Biochemist: This site on a DUF4347 domain-containing protein from an Alphaproteobacteria bacterium mixes greasy helices with polar loops and scattered acids. How can a minibinder cover the grease without stranding the charges?

Target: MKRLQHDNATPEMDIPQVDAPTPEFQQGRGNSFAVEQLQEQRAVEQGELAPVDVVAIDQELSFAVLFARMFHPGSVDASGGVKALVDNVLAQADGHPVRTLTIYAHGLPGQLFVGDDHLNGADLREYIPELERLAPHFHETGKAEIHGCNFGAGKAGDNAVYVLSQVWGVPVTAGVFMQNGAPGFEGGTVTWGPDEEGTPRFSQDPARTDGIMAGIEATFDAASGFYDGTLSRIEDIERWLFED

Starting binder: MFFFFFFNPSEEKLKEFVKEAREKLKQLGVNSFDDFDQYLKKKKQEAGNSKEWKEYFKRKGLTDPEDQQLFARQQIAQMYFNFFSMLKFLASQ

Co-folded model of the target and the binder:
Amino acid sequence: MKRLQHDNATPEMDIPQVDAPTPEFQQGRGNSFAVEQLQEQRAVEQGELAPVDVVAIDQELSFAVLFARMFHPGSVDASGGVKALVDNVLAQADGHPVRTLTIYAHGLPGQLFVGDDHLNGADLREYIPELERLAPHFHETGKAEIHGCNFGAGKAGDNAVYVLSQVWGVPVTAGVFMQNGAPGFEGGTVTWGPDEEGTPRFSQDPARTDGIMAGIEATFDAASGFYDGTLSRIEDIERWLFED
Amino acid sequence: MFFFFFFNPSEEKLKEFVKEAREKLKQLGVNSFDDFDQYLKKKKQEAGNSKEWKEYFKRKGLTDPEDQQLFARQQIAQMYFNFFSMLKFLASQ
């Protein structure tokens, strides 16, 4: 008796609220506590700025970039690496709290490639100082979405999503399967909130590759043959893409 | 499996999308569906072992051989998947 995935019975226009309380976790973080107090004070002094959504896209995503840019015309560039990603997110937010941060980049289970920066167990620690810069800028109901192919897969993906949720202090969601550039996730997801107990921050379990490889090969087989047999308007599309 | 795009973009957006798709195909040296299929089959046959793949992995700091193979296969499959998604999107317009 487990019908968990149907929060769709709740209208989800804009995210009205997330669990963004003042948890003991935030108060137990020395420097982070001081940052939160300053951030709250600035918000009060400036009035409540409307939160914004920011989408960051690594331009190496080939055709997925086309979809992501079509649906997110105001996106920022992530191809310069983690520091550039963070700089560009903060510049676009321009002092507004970030409600949803969405990142499109190449992935592997538990690994994300932002430009030439490789975020995995050992190398993720290298990037935490830069990633932490975003934490005080998330709205109290903020969240992040990671659209990296297979990023959330396996124990490695579970651990990586957990670490990001701890670093940013907001829920983080990632897709388990191959992702395209469209809004939403293809297939299943994994989510960690910042209040959840979990695996050690920098642990990395071996990726489970056998099921993932089989899924990749099935995608190959389906995609490489499919356009020959059933696609209407193929001659028009050929003209649009290759002639003129 | 492809959720397509009940969103109907303006003609202007659609033209821009097609223009960018053409530019990417030209960057790959692809002038037909057959060219694209051959390009990807060649990349798949390389299996991440070409000089270009090895330089790419070095630049990305990707050193584990199993991860290199997974990444190469995944990237090529992603190109098929997204190209096909593009075709289905265009067919729906």
């Amino acid at each position: 008796m487990k019908r968990l995935q149907h929060d769709n019975a709740t209208p989800e226009m804009d995210i009205p609220q997330v669990d963004a309380p003042t948890p003991e976790f935030q108060q137990g973080r020395g420097n982070s506590f001081a940052v939160e107090q300053l951030q709250e004070q600035r918000a009060v002094e400036q009035g409540e700025l409307a939160p914004v959504d920011v989408v960051a896209i690594d331009q190496e995503l080939s055709f997925a970039v086309l979809f992501a840019r079509m649906f997110h015309p105001g996106s920022v560039d992530a191809s310069g690496g983690v520091k550039a990603l963070v700089d560009n997110v903060l510049a676009q937010a321009d002092g507004h709290p970030v409600r949803t941060l969405t990142i499109y980049a190449h992935g592997l289970p538990g690994q994300l490639f932002v430009g030439d920066d490789h975020l995995n167990g050992a190398d993720l620690r290298e990037y935490i100082p830069e990633l932490e810069r975003l934490a005080p800028h998330f709205h109290e109901t903020g969240k992040a979405e990671i659209h990296g192919c297979n990023f959330g897969a396996g124990k490695a993906g579970d651990n990586a999503v957990y670490v990001l949720s701890q670093v940013w202090g907001v829920p983080v969601t990632a897709g388990v399967f191959m992702q395209n550039g469209a809004p939403g996730f293809e297939g299943g997801t994994v989510t960690w909130g910042p209040d959840e107990e979990g695996t050690p921050r920098f642990s990395q379990d071996p990726a489970r590759t056998d099921g993932i490889m089989a899924g990749i090969e099935a995608t190959f087989d389906a995609a490489s043959g499919f356009y020959d047999g059933t696609l209407s308007r193929i001659e028009d599309i050929e003209r649009w893409l290759f002639e003129d | 499996m492809f959720f397509f795009f009940f969103f109907n973009p303006s003609e202007e957006k659609l033209k821009e999308f097609v223009k960018e798709a053409r530019e990417k195909l030209k960057q790959l040296g692809v002038n037909s569906f057959d060219d694209f299929d051959q390009y990807l089959k060649k990349k798949k046959q390389e299996a991440g072992n070409s000089k270009e793949w090895k330089e790419y992995f070095k630049r990305k700091g990707l050193t584990d051989p199993e991860d290199q193979q997974l990444f190469a296969r995944q990237q090529i499959a992603q190109m098929y998947f997204n190209f096909f998604s593009m075709l289905k999107f265009l067919a729906s317009q």

Structural biologist: It runs its fourth helix along the site, flanked by the other three. All structures and binding outcomes here are computed, not measured.

Biochemist: Is binding preserved, improved or reduced by F5->I + F17->I + K60->Q + D67->N?

Structural biologist: Reduced, by prediction. Binder K60, in helix 3, gives up salt bridges to target E60 and D116, and position 67 loses its hydrogen bond to target Q111. I17 reaches less of the target than phenylalanine does. The lost charge pairing plausibly contributes.

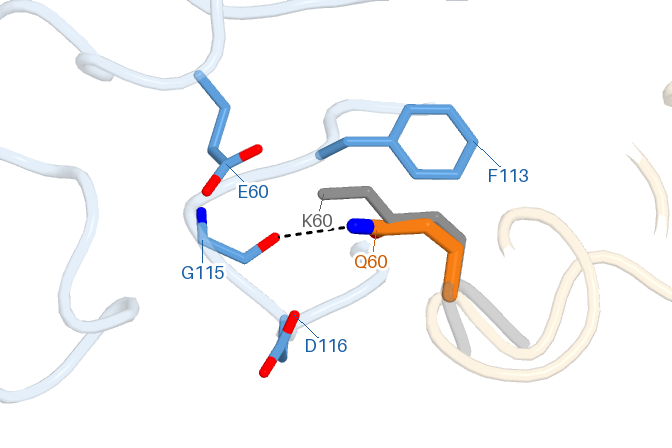
K60->Q beside target E60, F113 and D116, with the old side chain gray, the new orange and the target blue. In every panel, a dashed line is a polar contact in that particular model; the text counts only contacts that most of the models share.

Biochemist: I only have budget for improvements. Does F5->V + F33->E + Q78->F qualify?

Structural biologist: It doesn't; predicted binding falls sharply. Binder F33, in helix 2, lies against target Y227, I234, E238 and F242. Glutamate abandons nearly all of that, perhaps repelled by E238. F78 finds new neighbours but forfeits a hydrogen bond to target H106, and the binder moves.

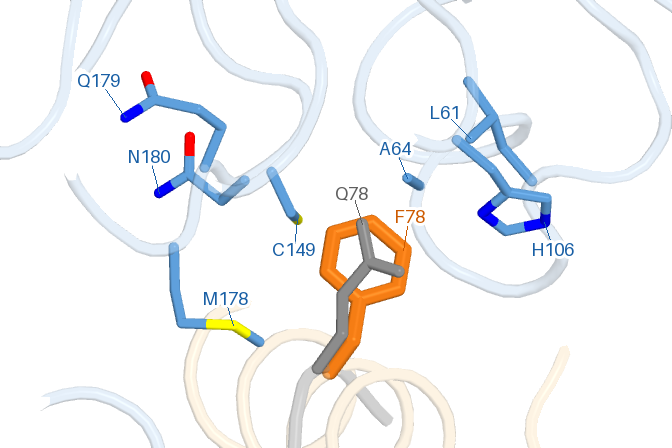
Q78->F among target L61, H106, C149 and M178.

Biochemist: Briefly: N31->R + F33->W + L70->Y + I76->E and binding?

Structural biologist: Little predicted effect. Tryptophan covers the same patch as F33, and Y70 retains target L108 and M213 while adding P109 and I212. Binder positions 31 and 76 only graze the target either way.

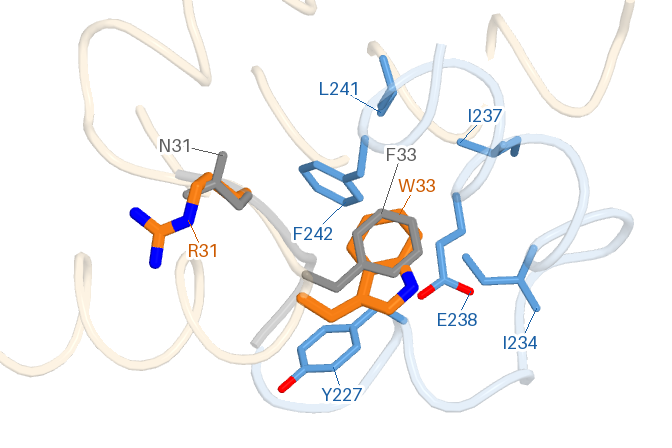
F33->W and N31->R near target Y227, I234, E238 and F242.

Biochemist: Tag K44->Y + K60->Q + F71->I as better, worse or tie.

Structural biologist: Worse, as modelled. Both lysines lose their acidic partners, target E217 for K44 and E60 and D116 for K60. In helix 4, isoleucine holds target L108 but misses H106 and F113, which the larger ring reaches.

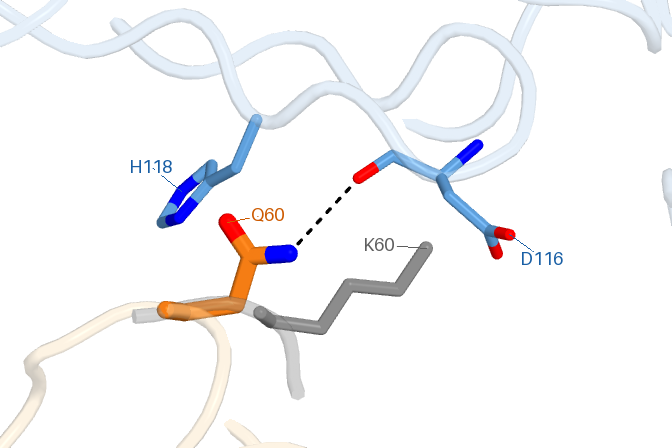
K60->Q near target D116 and H118, with the old binder laid onto the new pose.

Biochemist: Is F33->D + K60->R + F81->L predicted to improve on the parent sequence?

Structural biologist: No, a large step backward, with the binder repositioned. D33 leaves its patch altogether. R60 is positive yet forms neither of lysine's salt bridges, so charge alone may not suffice. L81, in helix 4, keeps target T219 but loses Q179, N180 and E186.

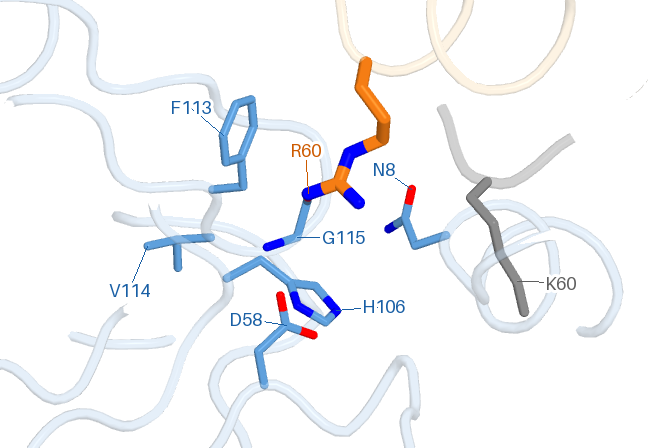
K60->R near target H106, F113 and G115, with the old binder laid onto the new pose.

Biochemist: Does S32->V + I76->V + S85->M preserve, improve or reduce binding?

Structural biologist: The prediction is a steep reduction. Both valines replace marginal contacts. Binder position 85, in helix 4, still meets target F67, but the binder shifts and its F17 loses target F67 and M70. Methionine may be too bulky there.

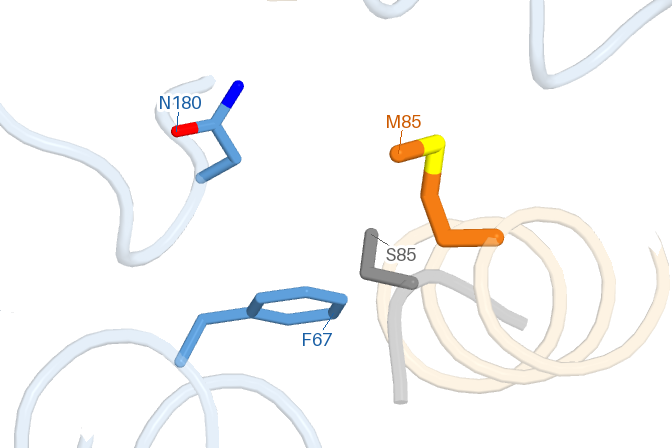
S85->M beside target F67 and N180.

Biochemist: Does L25->I + F33->M + Q74->M + Q78->D earn a place in my budget?

Structural biologist: No; predicted binding is flat. I25 and M33 maintain their hydrophobic contacts. In helix 4, M74 trades hydrogen bonds to target G107, C149 and N150 for nonpolar contact, including L108, while D78 bonds to target S62 instead of H106. Gains and losses may cancel.

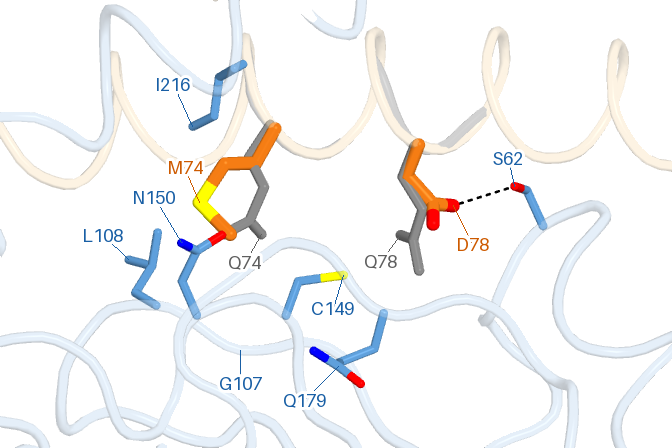
Q74->M and Q78->D among target S62, L108, C149 and N150.

Biochemist: In brief, what about F5->M + E20->S + L25->V + F84->V?

Structural biologist: Essentially no computed change. In helix 1, S20 withdraws from target L66, and V25 loses L241 but holds F63 and F242. V84 still reaches target F226 and adds A223, while position 5 stays off the interface. This trimming appears tolerated.

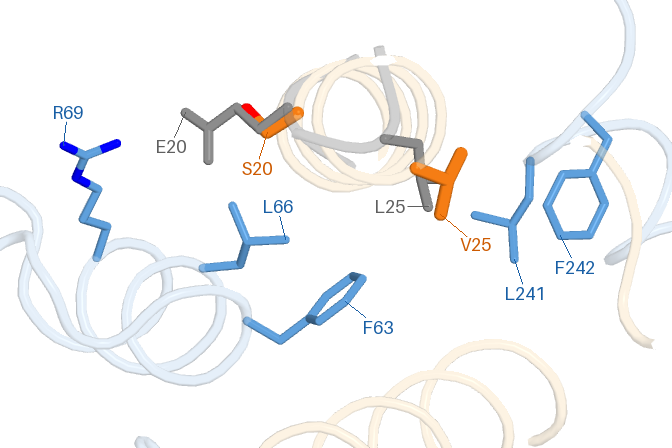
L25->V and E20->S near target F63, L66, L241 and F242.

Biochemist: Better, worse or tie for V18->L + Y80->K + S85->G?

Structural biologist: Better, by prediction, so this mutant becomes the parent sequence. L18 stays against target W240. K80, in helix 4, trades tyrosine's broader coverage for a backbone hydrogen bond to target F220, which it still leans on. Glycine may make room at target F67, which binder F4 now reaches. No swap can claim the credit alone.

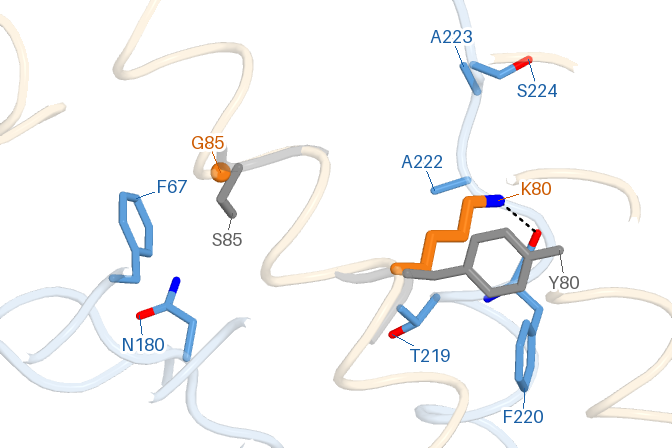
Y80->K and S85->G near target F67, F220 and A223.

Biochemist: Does R59->Q + M79->H + L87->W + L90->F beat the new parent sequence?

Structural biologist: No, it is predicted to be far weaker. Q59, in helix 3, replaces salt bridges to target E60 and D116 with a hydrogen bond to D116. H79 stays on target F63. Late in helix 4, W87 takes over target I237 and L241 while F90 turns to M70, suggesting the larger rings disturb the fit.

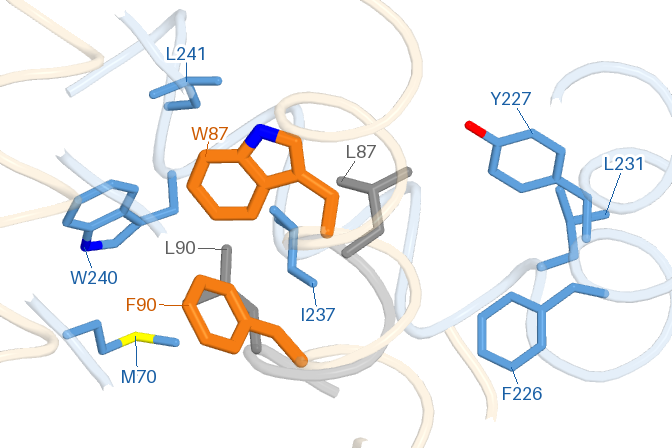
L87->W and L90->F among target M70, I237, W240 and L241.

Biochemist: Preserved, improved or reduced with F3->Y + K44->V + M79->L + F89->Y?

Structural biologist: Reduced in the model, which also moves the binder. Y3, near the N-terminus, loses target P183, and V44, in helix 2, cannot pair with target E217. Y89 exchanges target F67 for F71, while L79 retains F63. The contacts don't single out a cause.

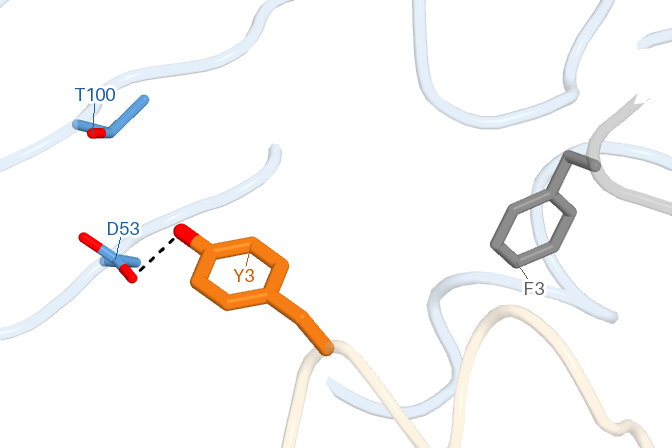
F3->Y with target D53 and T100, the old binder laid onto the new pose.

Biochemist: On that budget, does E20->L + R22->F + A77->G qualify?

Structural biologist: It doesn't; expected binding drops steeply. Helix 1 loses the salt bridge from E20 to target R69 and the hydrogen bond from R22 to target W240's backbone. Neither greasy replacement finds a partner. G77 loses target F220 and may loosen helix 4, and the binder sits differently.

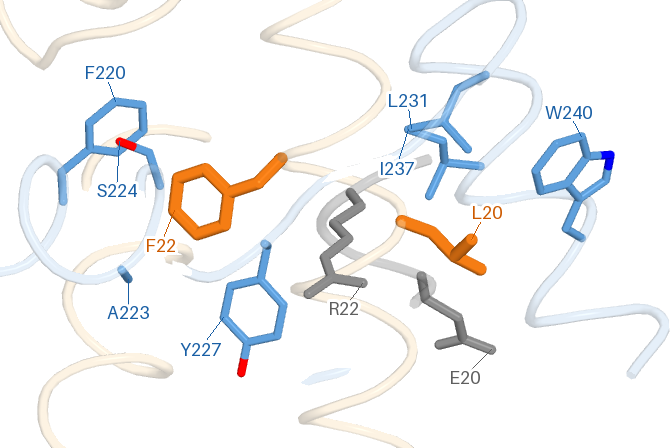
R22->F and E20->L with target Y227, I237 and W240, the old binder laid onto the new pose.

Biochemist: Briefly: P9->L + L14->I + F36->A + N82->W?

Structural biologist: Predicted to impair binding badly. A36 no longer reaches target F63. W82, in helix 4, gains target F67 but loses N180 and a backbone hydrogen bond to G181. Its bulk may explain why the binder shifts, though the swaps aren't separated.

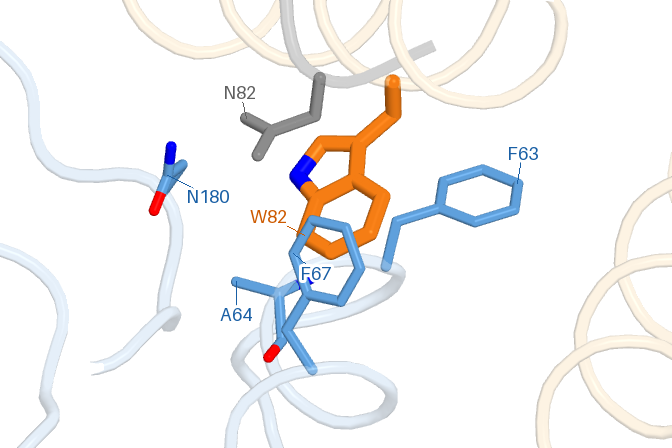
N82->W near target F63, F67 and N180, with the old binder laid onto the new pose.

Biochemist: Which tag fits F4->I + N31->P + S32->K + K60->A?

Structural biologist: Much worse, as computed. Alanine removes K60's salt bridges and its contact with target F113, and binder Y56 and R59 also let go of target E60. The lysine may organize this cluster. I4 loses target F71, and loop positions 31 and 32 remain marginal.

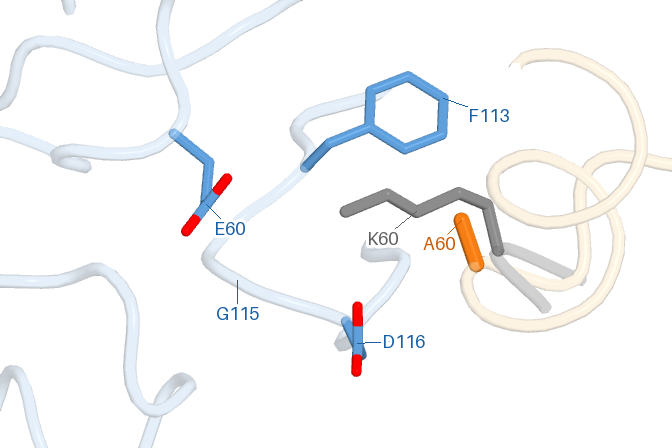
K60->A beside target E60, F113, G115 and D116.

Biochemist: Is F17->K + R59->Q + K60->F + A91->G an advance on the parent sequence?

Structural biologist: No, a large predicted setback. The model cannot place this mutant reliably, so its contacts are unknown. Removing both positive charges facing target E60 and D116 is a plausible cause.

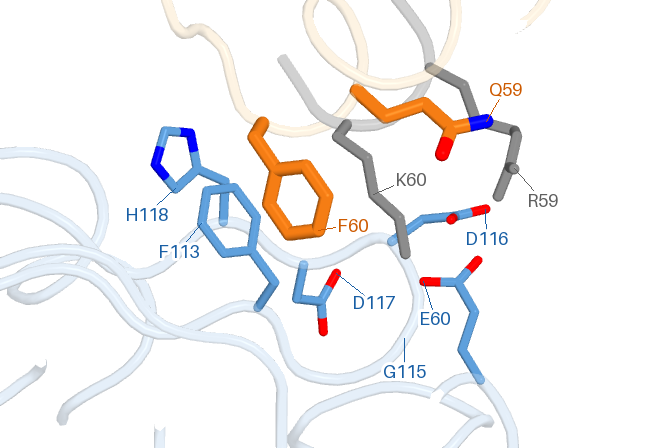
K60->F and R59->Q near target E60, F113 and D116, with the mutant laid onto the parent sequence's pose.

Biochemist: Does F7->Y + K60->E + L62->E leave binding preserved, improved or reduced?

Structural biologist: Reduced, the model says. The binder shifts, and its new glutamate at 60 bonds to target H118 instead of the acids, which probably repel it. Loop residue E62 gives up leucine's hold on target L108 and F113, and Y7 loses target M70.

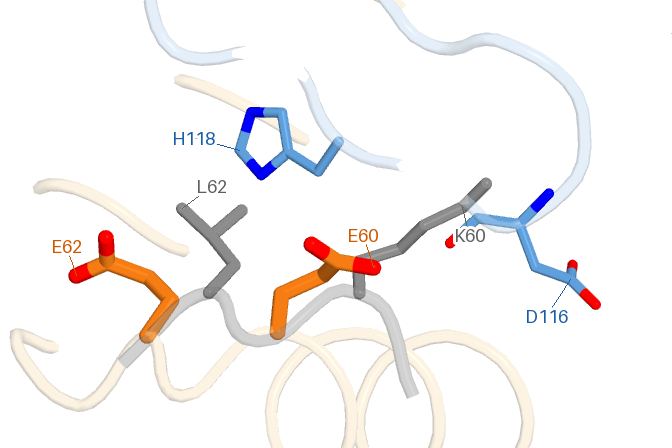
K60->E and L62->E near target D116 and H118, with the old binder laid onto the new pose.

Biochemist: Would F4->Y + F17->H + F33->R + F81->M justify the expense?

Structural biologist: It would; predicted binding rises, and these swaps are kept. R33 trades hydrophobic coverage for a salt bridge to target E238 and a hydrogen bond to S224's backbone. M81 retains phenylalanine's partners, and binder L18 gains target I237 and L241. Y4 and H17 lose contacts, so the gain may come from R33, though nothing isolates it.

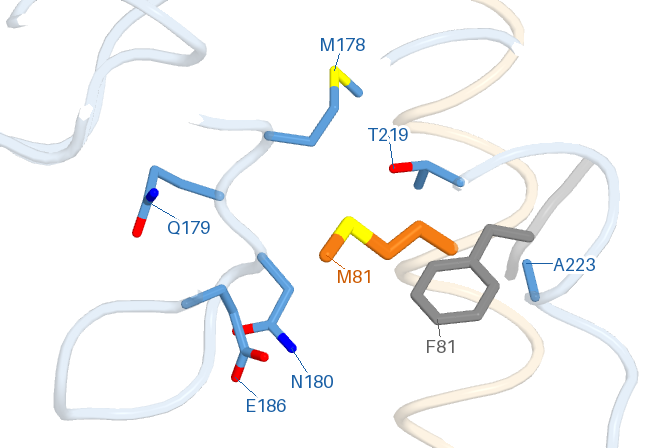
F81->M among target M178, Q179, N180, E186 and T219.

Biochemist: Which design comes out best overall?

Structural biologist: That mutant, with a confidently predicted interface. It carries V18->L + Y80->K + S85->G together with F4->Y + F17->H + F33->R + F81->M.

Final binder: MFFYFFFNPSEEKLKEHLKEAREKLKQLGVNSRDDFDQYLKKKKQEAGNSKEWKEYFKRKGLTDPEDQQLFARQQIAQMKMNFFGMLKFLASQ

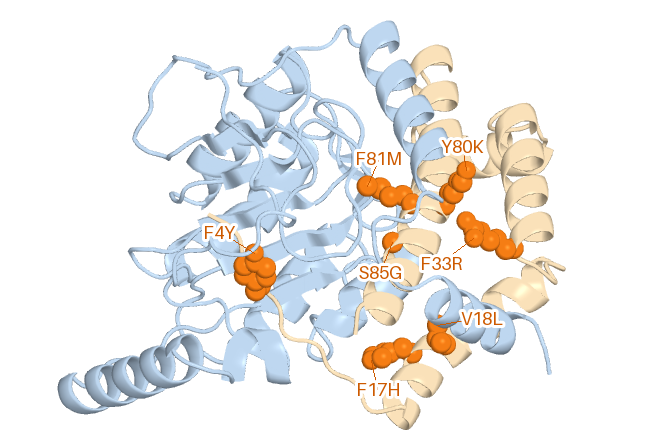
The final complex, target pale blue and binder pale orange, with side chains changed from the start as orange spheres.

Biochemist: So what does this target want?

Structural biologist: The predictions favor hydrophobic cover with precisely placed charges, though every inference rests on grouped swaps. Binder L62 and F71 cover target L108 and F113, L25 and F36 cover F63, and L18 meets W240. Binder R59 and K60 pair with target E60 and D116, and every mutant replacing either fares worse, even with arginine at 60.

On the binder, the models also favor lysine at 44 and 80, glycine at 85, methionine or phenylalanine at 81, and polar E20, R22 and N82. Position 33 accepts a large hydrophobic residue or an arginine that reaches target E238. They argue against acids at 33, 60 and 62, and against extra bulk at 82, 85, 87 and 90.